# Reading the interface between a nanobody and a plant VHS domain

The target, a VHS domain-containing protein from Mesangiospermae: MAASDLVNAATNENLKEVDWGKNIQICELVAKHHGQGKDVIKSVKKRLRSKNTNVQLFSVMLLEMLLNNCGEHIHMQIIDNRVLPLLVKIVKKKTQMPVEERIFLLLEAVQTLVGGASGKFPQYYYAYCDLMVCTLNS

The starting binder, a nanobody: QVQLQESGGGLVQPGGSLRLSCAASGSISSIDGMGWYRQPPGKQREWVATILKSGSTYYADSVKGRFAISRDNAKNTVYLQMNDLKPEDTAVYYCNAREILGNSWGQGTQVTVSS

A model of the two together, with the target as the first chain:
């Protein structure tokens, strides 16, 4: 089954809550097959662009699961595939949707975890700082 | 910041049972789910079971039907009832509390299944 099919099933608009089993399955795929990380992240990025807010929310939750269960390779894929600019763009829309708050908290948490501006992946810090101005002014 | 206190590990014969407990304290309102991971000797840490904030439960295939995860909301405590234990269940068991990102982990409790 293609990575996009798994990601689409895990982020399906008809889900009533996060499908933990599918999320774990995707994380195991990425851990077992390093080349799948790129395809999974590209698919997550596509789902983040959905106009359906449930699809967006489940996509953020899948990204959280990948960040929690996959190694440094997933950080490189997130950065290289420009997922961070998309996350920032979503939060800056200020539509007051739950997904916007979750993305903000995700960026705050991950930049802290990886050491901020002085860490291995300062791109998370820069994304978070971009939002701090908007959050403080809201 | 979530602090996790584990208990209940020990030595048990094959076919036996143990109940692990994990009490959560601190900033617990942001926890999305709690669960258990284990690290067998010489192997990578692996997921065992999770209970979500909604009450939904999920299990790794290797433990389905033998393990049951539950929660006492009044005590913010999660339990793992482990039945029909096998030697391959031998591992350090870690309680996990998941927020949006970042995991709080307990110190681990040893479970040894041996004759």
């Amino acid at each position: 089954m293609a990575a996009s099919d798994l990601v689409n099933a895990a982020t399906n608009e008809n889900l009533k809550e996060v499908d933990w089993g599918k999320n774990i399955q995707i994380c195991e795929l990425v851990a077992k097959h390093h080349g799948q990380g790129k395809d999974v992240i590209k698919s997550v990025k596509k789902r983040l662009r959905s106009k359906n807010t449930n699809v967006q929310l489940f996509s953020v939750m899948l990204l959280e699961m990948l960040l929690n269960n996959c190694g440094e390779h997933i950080h490189m894929q997130i950065i290289d595939n420009r997922v961070l600019p998309l996350l920032v763009k979503i939060v800056k829309k200020k539509t007051q949707m739950p997904v916007e708050e979750r993305i903000f908290l995700l960026l705050e948490a991950v930049q802290t975890l990886v050491g901020g501006a002085s860490g291995k992946f300062p791109q998370y810090y820069y994304a978070y700082c971009d939002l701090m101005v908007c959050t403080l002014n809201s | 910041q979530v602090q996790l206190q584990e208990s209940g590990g020990g030595l048990v014969q094959p076919g036996g049972s143990l109940r692990l407990s994990c009490a959560a304290s601190g900033s617990i309102s942001s926890i999305d789910g709690m669960g258990w991971y284990r690290q067998p000797p010489g192997k990578q840490r692996e997921w065992v079971a999770t209970i979500l904030k909604s009450g939904s439960t999920y299990y790794a295939d290797s433990v389905k039907g033998r393990f049951a995860i539950s929660r006492d909301n009044a005590k913010n405590t999660v339990y793992l009832q482990m039945n029909d234990l096998k030697p391959e269940d031998t591992a350090v068991y870690y309680c996990n509390a998941r927020e949006i990102l970042g995991n709080s982990w307990g110190q681990g409790t040893q479970v040894t299944v041996s004759s």

The site is largely helical. The binder's CDR2 loop gathers around target Trp20 and Glu17, while CDR3 meets target Glu64, Asn68 and a nonpolar patch that includes Leu67, Leu106, Ala109 and Val110. Numbering is sequential along each chain, with no antibody scheme.

Every structure and binding effect here is computed rather than measured. Each step mutates the running best, initially the starting binder.

## T50D/L52I/S56G/R98I

Binder Thr50, Leu52 and Arg98 all lie against target Trp20. Binder Arg98 also pairs with target Glu64, and binder Ser56 hydrogen-bonds to target Glu17. What does replacing all four do?

The combination is predicted to weaken binding. No reliable pose emerges, and no single mutation can be blamed.

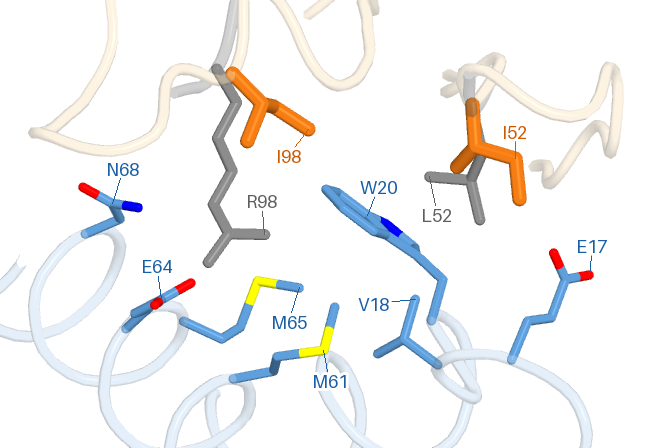
R98I and L52I overlaid on the earlier pose near target Glu17, Trp20 and Glu64, with old side chains gray, new ones orange and target residues blue. Each close-up shows one of several predicted models, with close polar atoms joined by dashes; only those that persist from model to model count as bonds in the text.

## S56D

Can aspartate stand in for binder Ser56, a hydrogen-bond partner of target Glu17?

The calculation disfavors it. Its contacts are uncertain, but a carboxylate would probably repel the glutamate to which serine can donate a hydrogen bond.

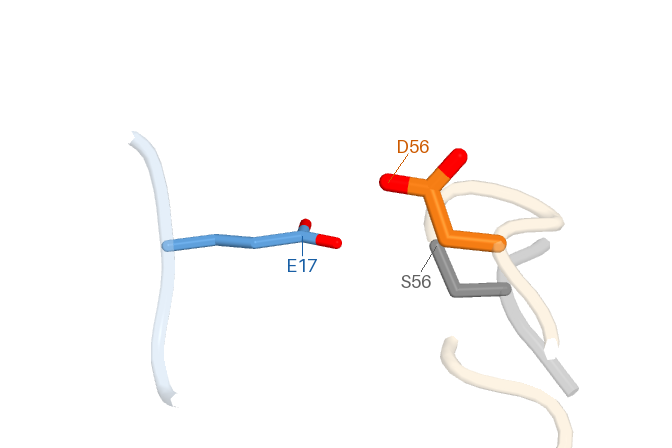
S56D beside target Glu17.

## S56I/L101I

Binder Ser56 bonds to target Glu17, and binder Leu101 rests on the nonpolar patch. What if both become isoleucine?

This variant is predicted to bind more weakly and cannot be placed with confidence. Losing the serine hydroxyl is a plausible cost, though the two effects are not separated.

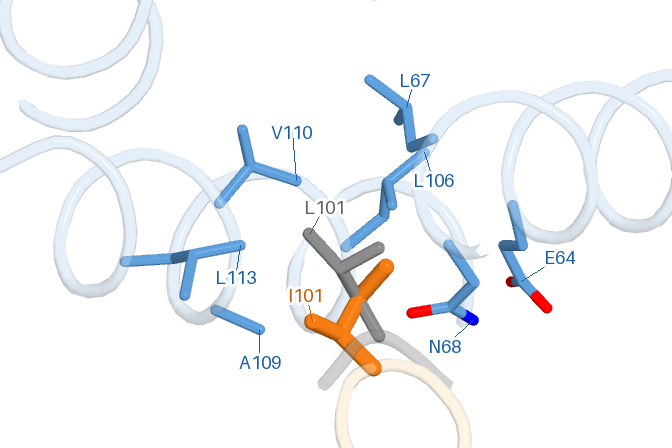
L101I with target Leu67, Leu106, Ala109 and Val110.

## D32G/L101I

Binder Asp32, in CDR1, forms a salt bridge with target Arg102 but sits near the like-charged target Glu64. How does glycine there fare, together with isoleucine for binder Leu101 on the patch?

The pair is predicted to impair binding. The geometry is unresolved, but giving up the salt bridge may outweigh any relief from repulsion.

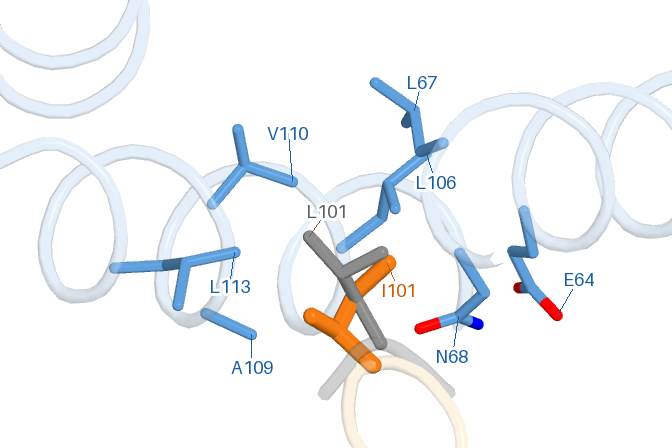
L101I amid target Leu67, Asn68, Val110 and Leu113.

## I100P

Binder Ile100 nestles against target Glu64, Arg102, Leu105 and Leu106. What happens with proline at this CDR3 position?

Weaker binding is predicted, with no dependable pose. Proline restricts the backbone and offers less nonpolar reach, and either could spoil the fit.

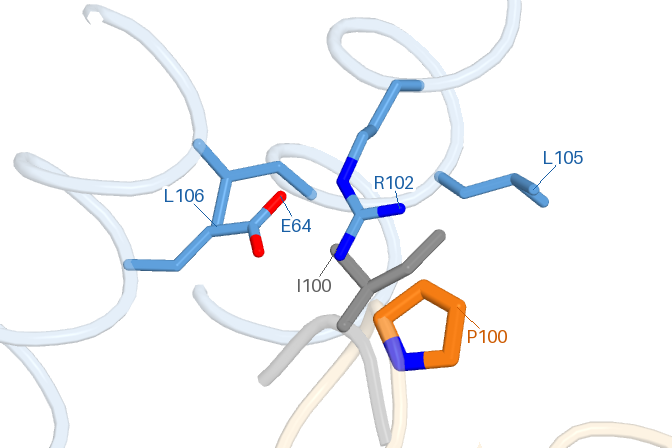
I100P superimposed on the earlier pose, with target Glu64, Arg102, Leu105 and Leu106.

## D32H/S56L/Y58I/I100R

Binder Asp32 and Ile100 both contact target Arg102, while binder Ser56 and Tyr58 meet target Glu17 and Trp20, respectively. What follows from mutating them together?

The set is disfavored by the calculation. Although no firm structure shows it, removing an acid and adding an arginine near target Arg102 could turn attraction into repulsion.

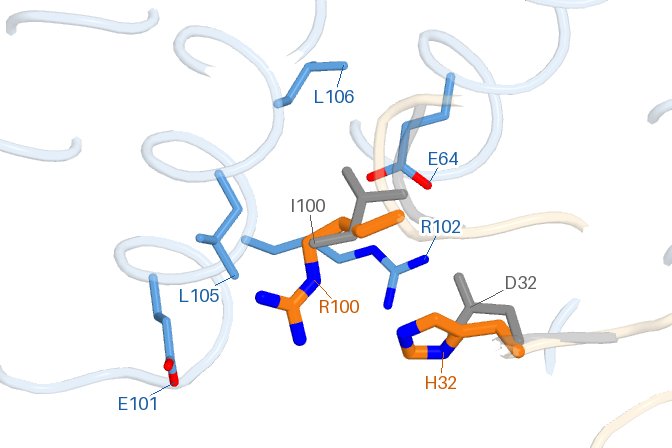
I100R and D32H laid over the earlier pose near target Glu64, Glu101 and Arg102.

## L101W/N103T

Binder Leu101 covers the nonpolar patch, and binder Asn103 only grazes target Asn68. How do tryptophan and threonine compare?

They are predicted to weaken binding. The indole may be too bulky for the patch, but the pose is uncertain and threonine could contribute.

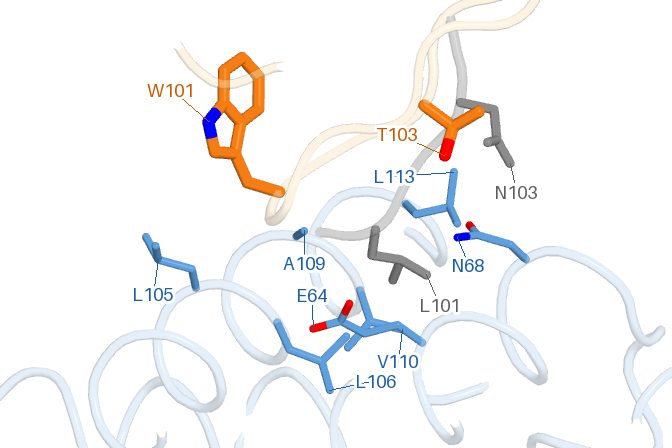
L101W and N103T on the earlier pose, with target Asn68, Leu106, Ala109 and Val110.

## I100L

Binder Ile100 touches target Leu105 and Leu106, among others. Does switching to its isomer, leucine, matter?

Even this mutation is predicted to impair binding, so the starting design remains the running best. The new contacts are unclear, but with size and polarity nearly unchanged, isoleucine's branching near the backbone probably matters.

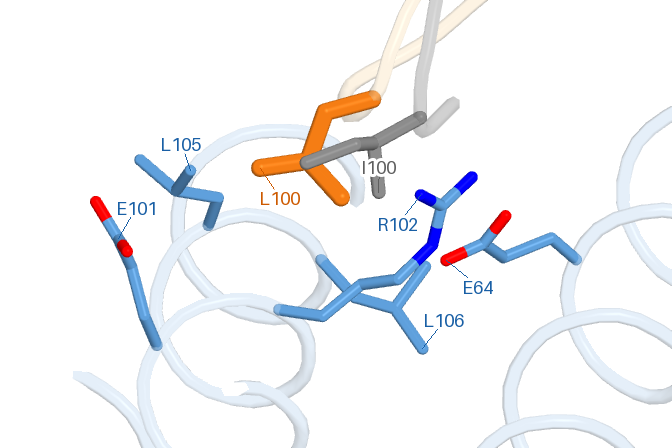
I100L placed on the earlier pose beside target Arg102, Leu105 and Leu106.

## G33A

Binder Gly33, in CDR1, has no consistent contact with the target. What does adding a methyl group do?

The alanine variant is predicted to bind more tightly and becomes the running best. Binder Ala33 now touches target Trp20, and binder Leu101 gains contact with target Leu113. The methyl likely fills a small gap beside the indole, and may also steady the loop.

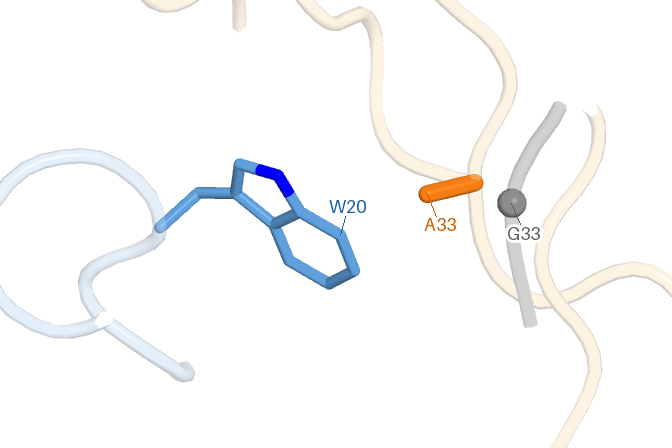
G33A next to target Trp20.

## S54D/I100L

Binder Ser54 hydrogen-bonds to target Glu17. Binder Ile100 now lies against target Glu64, Leu105 and Leu106, with a backbone hydrogen bond to Asn68. What do aspartate and leucine bring?

Binding is predicted to be far weaker, and no clear pose results. Leucine was already disfavored alone, and aspartate may add repulsion from target Glu17.

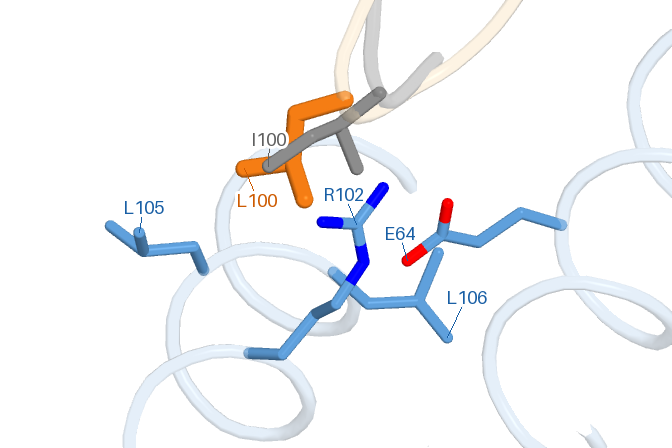
I100L among target Glu64, Arg102, Leu105 and Leu106.

## L52M/L101A

Binder Leu52 leans on target Glu17 and Trp20, and binder Leu101 on target Leu67, Ala109, Val110 and Leu113. What if they become methionine and alanine?

The calculation strongly disfavors the pair and gives no trustworthy placement. Alanine probably leaves much of the patch uncovered, though methionine's share is unknown.

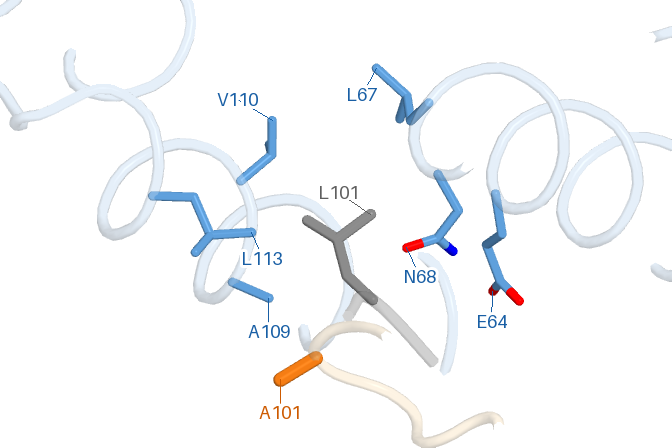
L101A overlaid on the earlier pose near target Leu67, Ala109, Val110 and Leu113.

## L101Y

Does tyrosine suit the nonpolar patch where binder Leu101 sits?

It is predicted to weaken binding. Its position is unsettled, but together with the tryptophan variant it suggests that the patch accommodates aliphatic chains better than large rings.

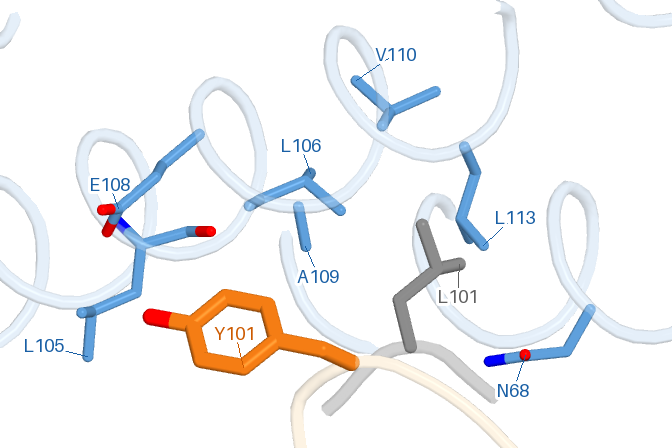
L101Y superimposed on the earlier pose, with target Leu106, Ala109, Val110 and Leu113.

## R98Y/L101I

In the running best, binder Arg98 lies against target Trp20 and Asn68, and binder Leu101 occupies the patch. How do tyrosine and isoleucine fare in their places?

This design is predicted to bind far more tightly, and both mutations are carried forward. Binder Tyr98 contacts target Trp20 and Met65 and hydrogen-bonds to Glu64. Binder Ile101 keeps the patch contacts and adds target Leu106, while binder Tyr58 reaches target Asp19. Tyrosine's ring and hydroxyl seem well matched to these mixed nonpolar and acidic surroundings, although the step isolates neither mutation.

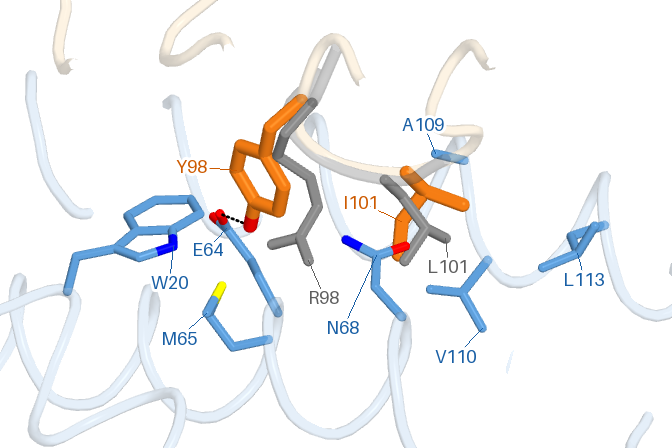
L101I and R98Y with target Trp20, Glu64, Met65 and Val110.

## I28V/L52S/Y98R/I101L

Binder Ile28 makes no lasting target contact, and binder Leu52 touches target Glu17 and Trp20. What if they become valine and serine, while binder Tyr98, bonded to target Glu64, and Ile101, on the patch, both revert?

The mutations are predicted to impair binding and are dropped. Binder Ser52 hydrogen-bonds to target Glu17, and binder Arg98 and Asn103 to target Asn69. These gains apparently fail to offset the losses: tyrosine's bond to target Glu64, position 101's contacts with target Leu67 and Leu113, and a contact from binder Trp47 and a hydrogen bond from binder Thr50 to target Trp20.

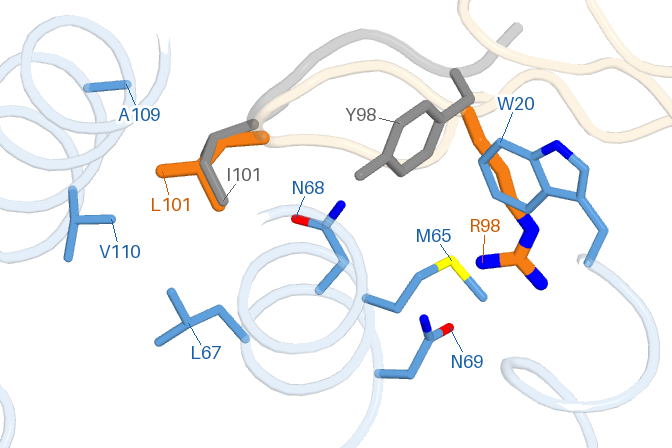
I101L and Y98R near target Trp20, Met65, Leu67 and Asn69.

## D32E/L52S/I101L/G102L

Binder Asp32 pairs with target Arg102, and binder Leu52 touches target Glu17 and Trp20. In CDR3, Ile101 covers the patch and Gly102 skims target Asn68. What comes of changing these four?

Together they are predicted to strengthen binding, giving a new running best. Binder Glu32 keeps the salt bridge and reaches target Trp20, despite lying near acidic target Glu64. Binder Leu101 trades target Leu113 for Glu64 and Asn68, binder Tyr58 gains target Gly21, and binder Ser52 and Leu102 make only glancing contact.

The same Trp47 and Thr50 interactions are lost from the binder again, as is its Ile100 backbone bond to target Asn68. Glutamate's extra length may help, but the contacts do not single out a cause.

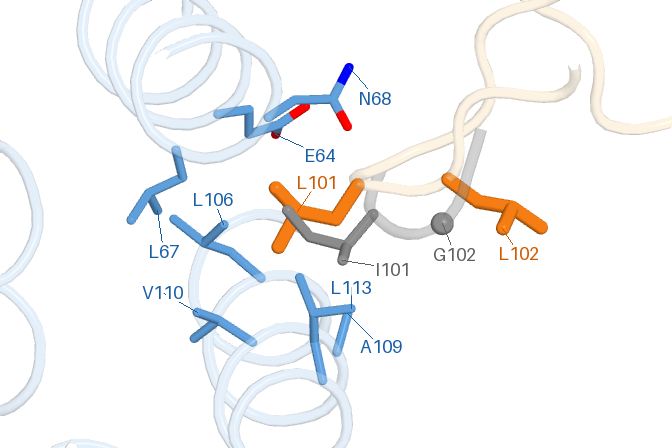
I101L and G102L with target Glu64, Leu67, Asn68 and Leu106.

## I28T/E99Q

Neither binder Ile28 in CDR1 nor Glu99 in CDR3 steadily engages the target. What happens when one turns polar and the other loses its charge?

Predicted binding is essentially unchanged, and the running best stays. The new residues also lack steady contacts, which probably explains the tolerance.

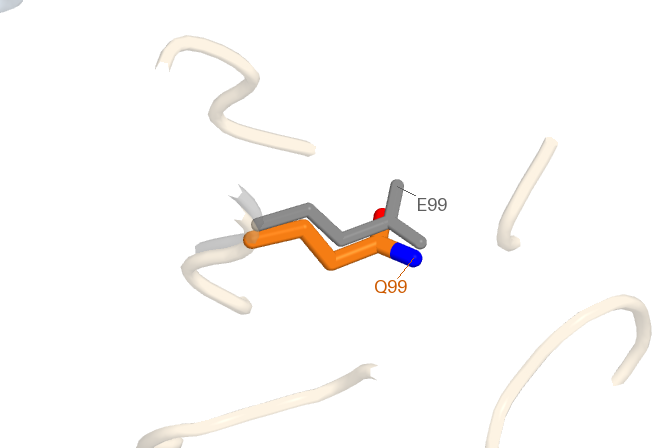
E99Q, with no target residue near enough to draw.

## E32D/Y98R

Binder Glu32 contacts target Trp20 and Arg102. Binder Tyr98 touches target Trp20, Met65 and Asn68 and hydrogen-bonds to Glu64. What does restoring both starting residues do?

The variant is predicted to bind far more weakly. Binder Asp32 retains the contact with target Trp20 and the salt bridge, whereas binder Arg98 keeps target Trp20 and Met65 but loses Asn68 and the bond to Glu64. This points toward tyrosine's removal as the larger cost, though the mutations are not tested separately.

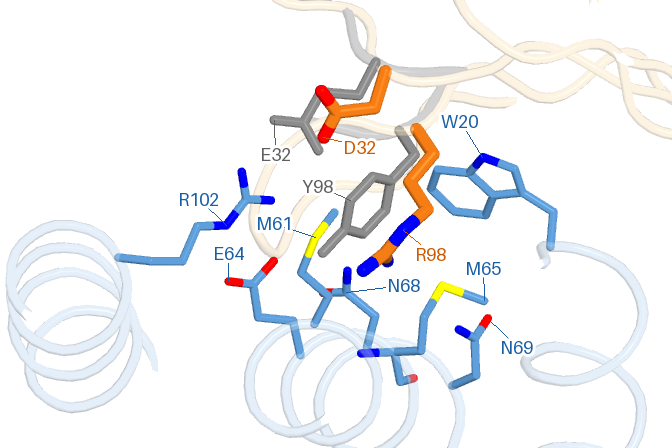
Y98R and E32D among target Trp20, Glu64, Met65, Asn68 and Arg102.

## D32E/G33A/L52S/R98Y/G102L

The overall best design: QVQLQESGGGLVQPGGSLRLSCAASGSISSIEAMGWYRQPPGKQREWVATISKSGSTYYADSVKGRFAISRDNAKNTVYLQMNDLKPEDTAVYYCNAYEILLNSWGQGTQVTVSS

With these five mutations, it is predicted to bind far more tightly than the starting nanobody. Confidence in its modelled interface is moderate.

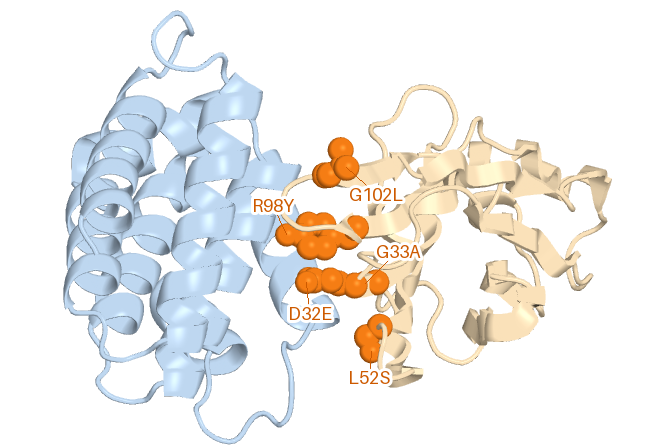
The whole final complex, with the target pale blue, the binder pale orange and side chains that differ from the start as orange spheres.

## What does this target want from a binder?

The predictions favor surrounding target Trp20, here with binder Glu32, Ala33, Thr50, Tyr58 and Tyr98. Alanine at 33 is the only gain traced to a single mutation. Tyrosine at 98 combines ring packing with a hydrogen bond to target Glu64, and both steps that include a return to arginine are disfavored.

On the nonpolar helical surface, the calculation prefers branched aliphatic side chains: isoleucine at binder position 100, and leucine or isoleucine at 101, with no clear ranking between those two. Around this core, favored designs keep an acid at binder position 32 for target Arg102, and serines at binder positions 54 and 56 for target Glu17. In the final model, binder Asn103 also hydrogen-bonds to target Asn68, and framework Trp47 rests on target Gly21 and Ile24.

The predictions argue against acids facing target Glu17, proline or leucine at binder position 100, and tyrosine at 101. Tryptophan and alanine at 101 also look unpromising, although that evidence comes only from combined mutations.